# A nanobody against a VWFA domain

An arginine stands out from a helix of the target, a VWFA domain-containing protein from Burkholderiaceae. Near it lie an aromatic patch and the chain's acidic C-terminal end. All structures and binding effects described here come from computation, not experiment.

Target sequence: MGQNGRAGLRAQDLRFVREMPRHGVLHCFVLDCSGSMLAEERLALAKGLLIALFDRASAMRAEAALICFGGAGADVRFGPAVPRWWNERWLELVGGGGGTPFAAGIRCAAQLLSSAAKRKPAQQRWLWILTDGRTTDQAARPVHADEVVFVDFEHGTIRMGRCEKTAQAWGARRFTPEELIG

Starting nanobody: QVQLVESGGGLVQAGGSLRLSCAASGFTVSSYTMGWYRQAPGKQRELVAAILGDFGTVYGDSVKGRFTISRGNAKNTVYLQMNSLSVEDTAVYYCARLRILDLLMGGPGGKVYWGQGTQVTVSS

Numbering runs sequentially along each chain, not by an antibody scheme. The arginine, target R56, forms a salt bridge with D102 in the binder's CDR3 loop, which also reaches the aromatic patch of W126, W128 and F175. Each step makes substitutions in the working design, the best binder so far, and is compared with it.

## CDR3 and the aromatic patch

What do L104A and P108Q do in CDR3? They give a poorer predicted binder. L104 rests against target L14, W126, W128 and F175, whereas alanine reaches only F175. Q108 lacks the proline's backbone hydrogen bond to target R56, and the pose shifts. Either loss could matter.

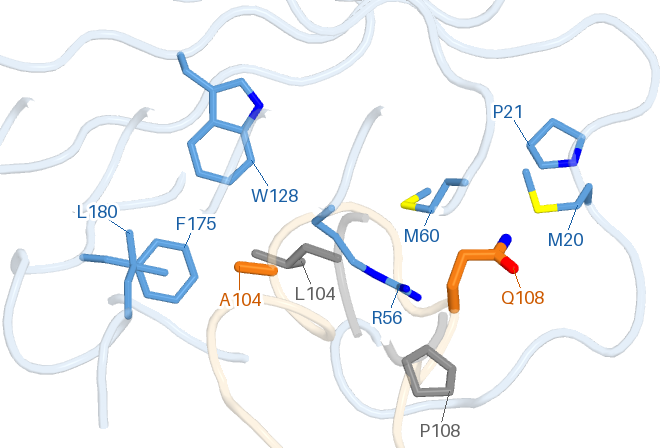
L104A and P108Q (old side chains gray, new orange) with target residues in blue, including R56, M60, W128 and F175. Only one of the repeated predictions is pictured each time, with dashes for its possible hydrogen bonds; the text counts only contacts that most of the models share.

What if I100G removes a CDR3 side chain? The variant outperforms in silico and becomes the working design. Glycine gives up packing against target F175 and L180, but keeps the backbone hydrogen bond with L180 and adds one with E179. In the shifted pose, binder T33 and D54 also bond to the target's backbone. Removing bulk may let the main chains fit together more closely.

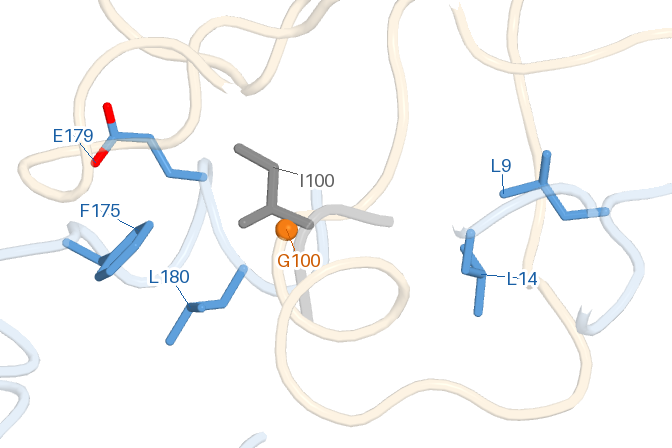
I100G with target F175, E179 and L180.

How do F55G in CDR2 and L98W in CDR3 fare? This variant is expected to be a weaker binder. Glycine loses the phenylalanine's contact with target R173, while W98 meets target L14 from a previously marginal position. As the binder shifts, its Y32 gains hydrogen bonds to target E178, but its T33 and L52 let go of E179 and F175, apparently an unfavorable trade.

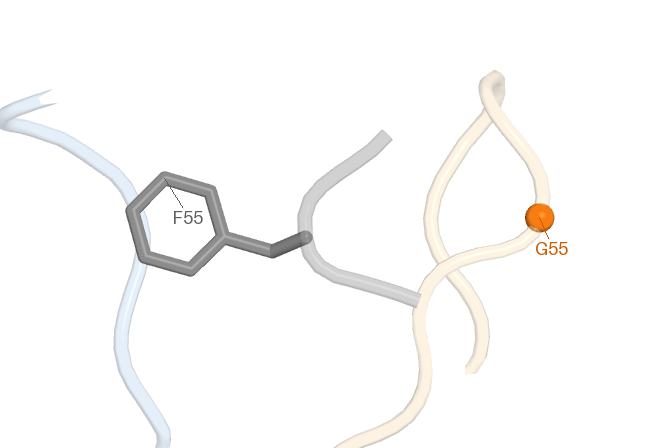
F55G, with the old binder laid onto the new pose and no target residue near enough to draw.

What happens with L104P alone? The design underperforms badly in silico. Leucine covers the target's aromatic patch, and with proline no reliable pose emerges. Proline has less reach and constrains the backbone, so it probably disturbs both packing and loop shape.

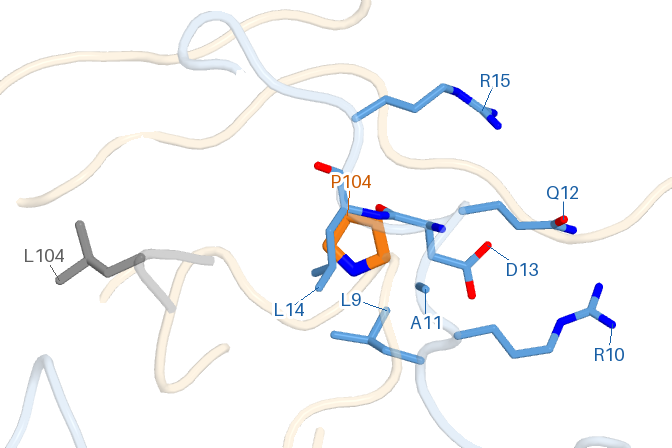
L104P laid onto the earlier design's pose, with target L9 through R15.

## The C-terminal end and the R56 helix

What comes of Y32H in CDR1 with L52I and F55D in CDR2? The result is a better predicted binder, and all three substitutions are carried forward. H32 keeps the tyrosine's contacts with target E178 and G182 and adds a hydrogen bond to E178. I52 still meets target F175, while binder D55 gives up the contact with target R173 and finds no steady partner. The new bond may help, but no substitution is tested alone.

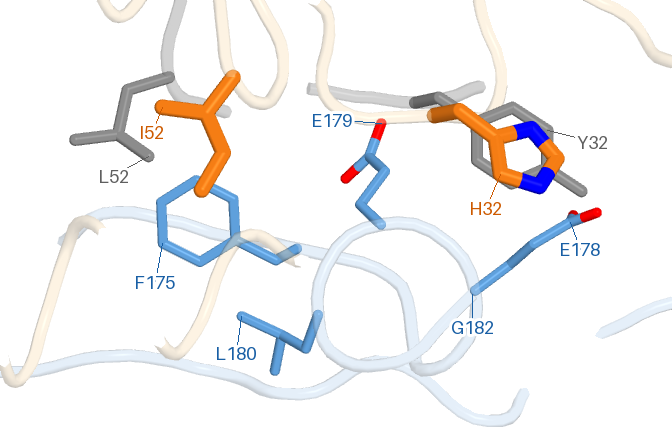
Y32H and L52I with target F175, E178, E179 and G182.

How does CDR3 respond to L101F and D102L? The variant is expected to be a much weaker binder, and it cannot be placed with confidence. L101 lies among target L53, R56, L180 and I181, while D102 pairs with R56. Leucine cannot make that salt bridge, and the larger ring may crowd its neighbors.

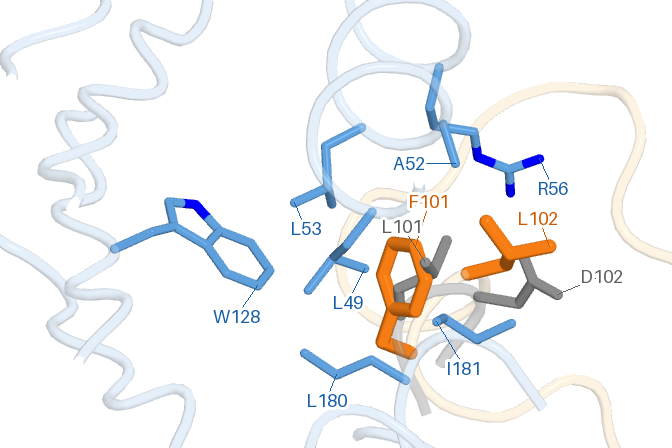
L101F and D102L with target L53, R56, L180 and I181.

What about H32Y together with L103R in CDR3? The pair makes a far poorer predicted binder. L103 only grazes target F16 and R18, but arginine hydrogen-bonds to the backbone of target E179 in a different pose. There, binder residue 32 loses its hold on E178 and G182. The new bond seems a poor exchange for the old arrangement.

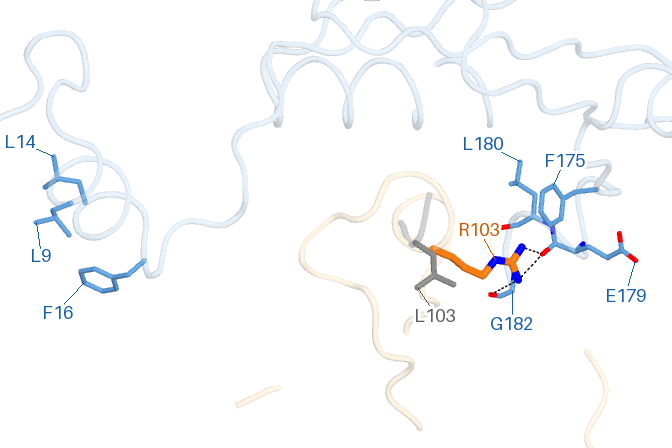
L103R with target F16, F175, E179 and L180.

Where do S31R in CDR1 and L101Y lead? They underperform by a wide margin in silico. R31 turns a faint contact with target E178 into a salt bridge, but neighboring binder H32 loses its hydrogen bond to that glutamate. Y101 keeps the backbone bond with target L180 yet trades packing on it for A52. An aromatic ring may fit this space less well than leucine, though neither ring is tried alone.

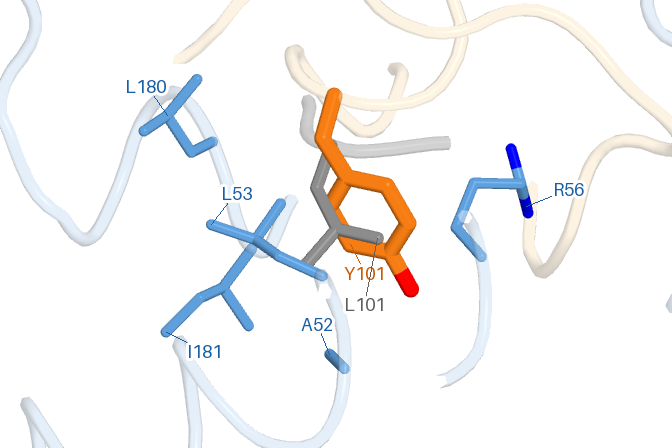
L101Y with target A52, L53, R56, L180 and I181.

What if R99L and P108R move a positive charge along CDR3? A much weaker binder is expected. L99 still touches target I181 and removes a like charge near R56, while R108 swaps a backbone bond to R56 for a salt bridge with the target's D55. These changes look mostly attractive, and lost contacts from binder H32 to E178 and binder L104 to W126 may explain only part of the drop.

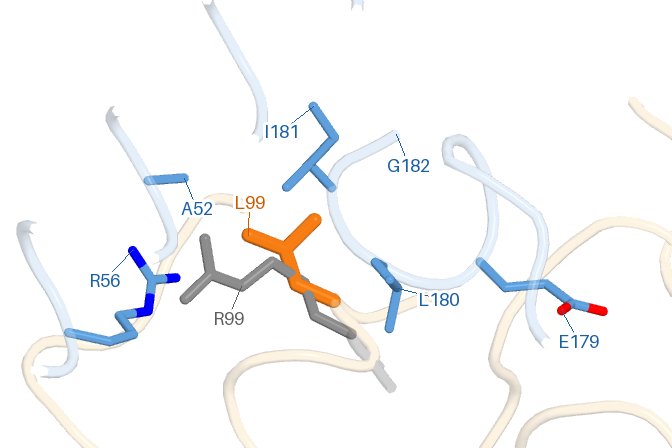
R99L with target R56, L180 and I181.

What follows from T33H in CDR1 with L104M and G106E in CDR3? This is a far poorer predicted binder, with no dependable pose. In the working design, T33 bonds to the backbone of target E179, L104 sits on the aromatic patch, and G106 skims target R56 and M60. Any of these fits could be upset, so the cause stays open.

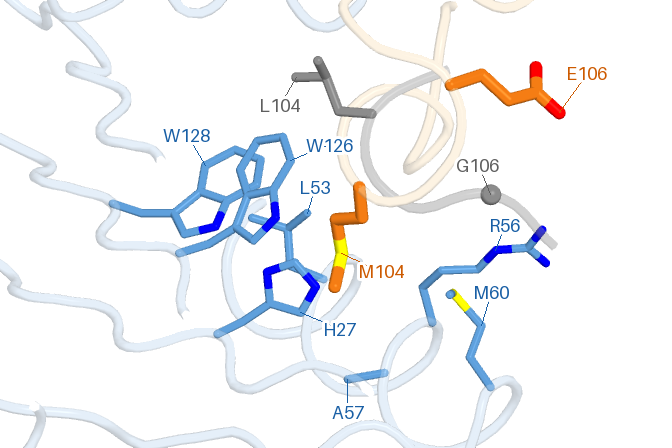
L104M and G106E with target R56, M60, W126 and W128.

How do G53R and Y59F in CDR2 combine with D102S? They underperform heavily in silico, again leaving the pose uncertain. Binder G53 and Y59 make only glancing contacts beforehand, whereas D102 pairs with target R56. Losing that charge is a plausible cost, as is fitting an arginine beside target F175 and E179.

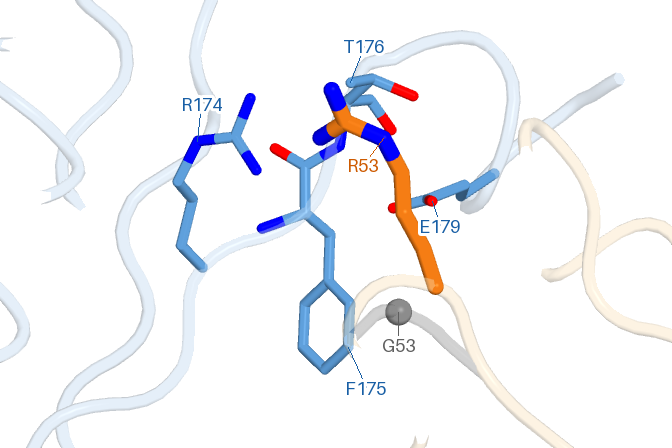
G53R laid onto the earlier design's pose, with target R174, F175, T176 and E179.

## The tip and return of CDR3

What is the effect of P108W with K111S? The design is expected to be a weaker binder. Tryptophan only brushes target F16 and R56, without the proline's backbone bond to R56. Serine removes a like charge near target R6, but also the lysine's packing there, and the pose shifts. Proline may help by holding the loop's shape.

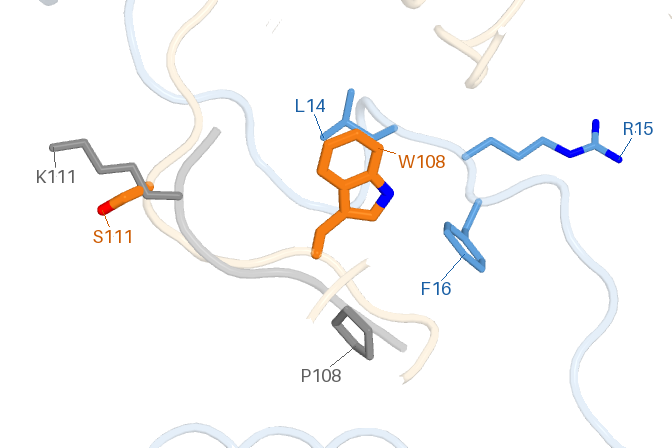
P108W and K111S, with the old binder laid onto the new pose, beside target L14, R15 and F16.

Does G106N make a difference? It yields a poorer predicted binder. Glycine lightly touches target R56 and M60, and asparagine is just as loosely placed near R18 and M60. The contacts do not explain the result, though the turn may need glycine's backbone freedom.

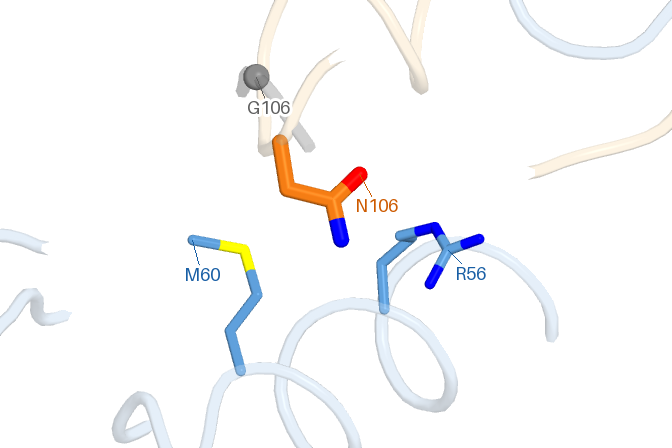
G106N with target R56 and M60.

What do L104W and Y113S bring? The variant falls far behind, underperforming in silico. Tryptophan keeps the aromatic patch and extends to target V149 and R173, while binder residue 113 has no steady contact either way. The pose shifts, however, and binder H32 and T33 lose their bonds to target E178 and E179. Extra bulk at the patch may pull CDR1 out of place.

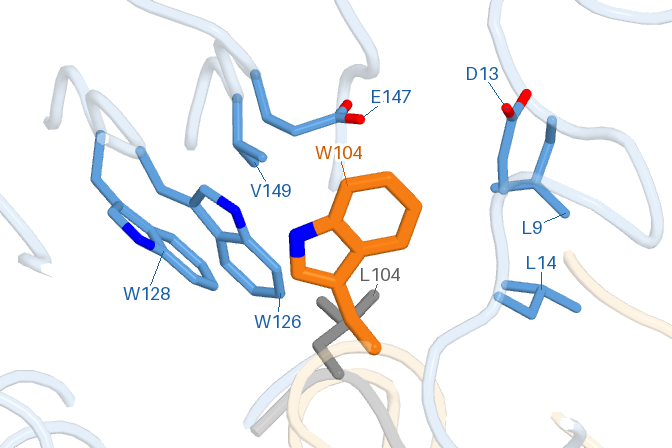
L104W with target L14, W126, W128 and V149.

How does G107R fare alongside S31N? Together they make a much poorer predicted binder. N31 remains as peripheral to target E178 and E179 as serine is. R107 replaces fleeting contacts with a backbone bond to target R56 and packing against A59, and the pose shifts. These gains do not account for the drop, which might reflect lost loop flexibility.

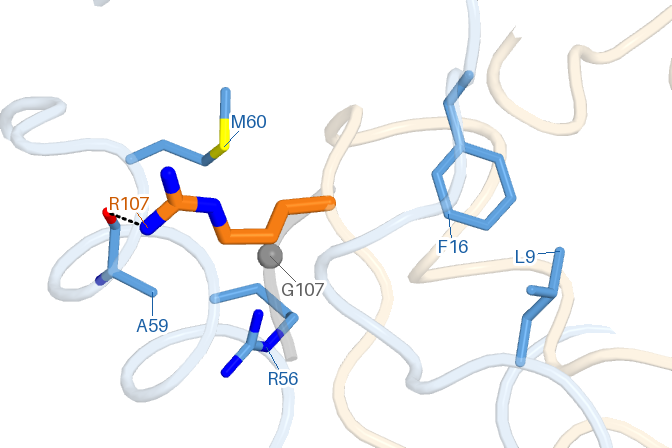
G107R with target R56, A59 and M60.

## Around the target's E178 and E179

What happens when H32Y accompanies R99N? The variant is expected to be a far weaker binder. N99 replaces a like charge near target R56 with hydrogen bonds to R56 and the I181 backbone. But in the shifted pose, binder L101 loses contact with I181, and Y32 lacks the histidine's bond to target E178. Relieving an apparent repulsion is not enough here.

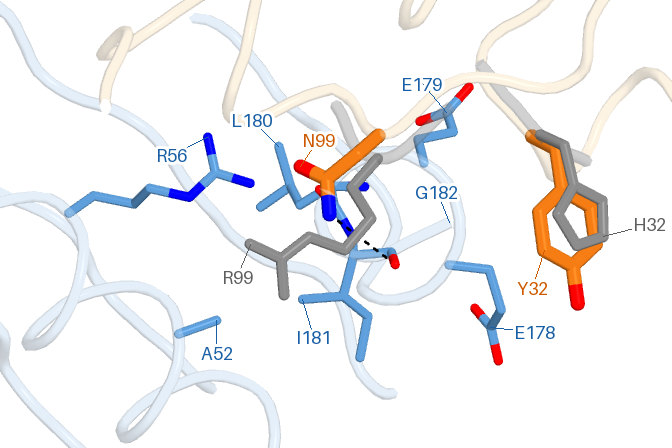
R99N and H32Y with target R56, E178, I181 and G182.

And when H32Y accompanies I52Y? This pair outperforms in silico and becomes the working design. Y32 now preserves the hydrogen bond to target E178, and Y52 spans target R173 and F175, where isoleucine meets only F175. Binder T33 and G53 form new hydrogen bonds to target E179. A tyrosine ring suits both an arginine and an aromatic neighbor, and since H32Y also occurs in poorer variants, its effect may depend on its partners.

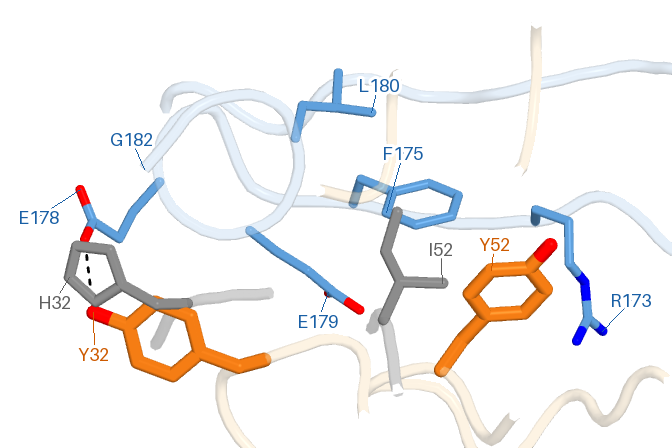
H32Y and I52Y with target R173, F175, E178 and E179.

## The whole interface

This working design is the best of the series. It differs from the start by L52Y, F55D and I100G and is a far better predicted binder, with a confidently modelled interface.

Final nanobody: QVQLVESGGGLVQAGGSLRLSCAASGFTVSSYTMGWYRQAPGKQRELVAAIYGDDGTVYGDSVKGRFTISRGNAKNTVYLQMNSLSVEDTAVYYCARLRGLDLLMGGPGGKVYWGQGTQVTVSS

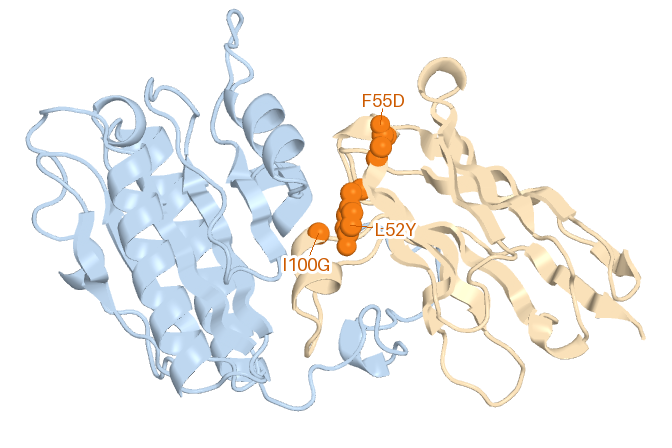
The final complex, with the target pale blue, the binder pale orange and side chains that differ from the start as orange spheres.

The predictions favor a CDR3 with medium-sized hydrophobic side chains: L104 on the target's aromatic patch, L101 against target R56 and I181, and the unvaried M105 among target H27, R56, A57 and W128. They favor an acid at binder position 102 to pair with R56, and glycine at 100 for backbone bonding with E179 and L180. Outside CDR3, the best design offers target E178 a hydrogen-bonding ring at position 32, E179 a threonine at 33, and R173 and F175 a tyrosine at 52.

The predictions argue most directly against proline at binder position 104 and asparagine at 106. From combined substitutions only, they also discourage resizing the binder's L104, putting rings at 101, and replacing its R99, D102, G107 or P108. An added contact is best judged by what the rest of the modelled interface gives up to make it.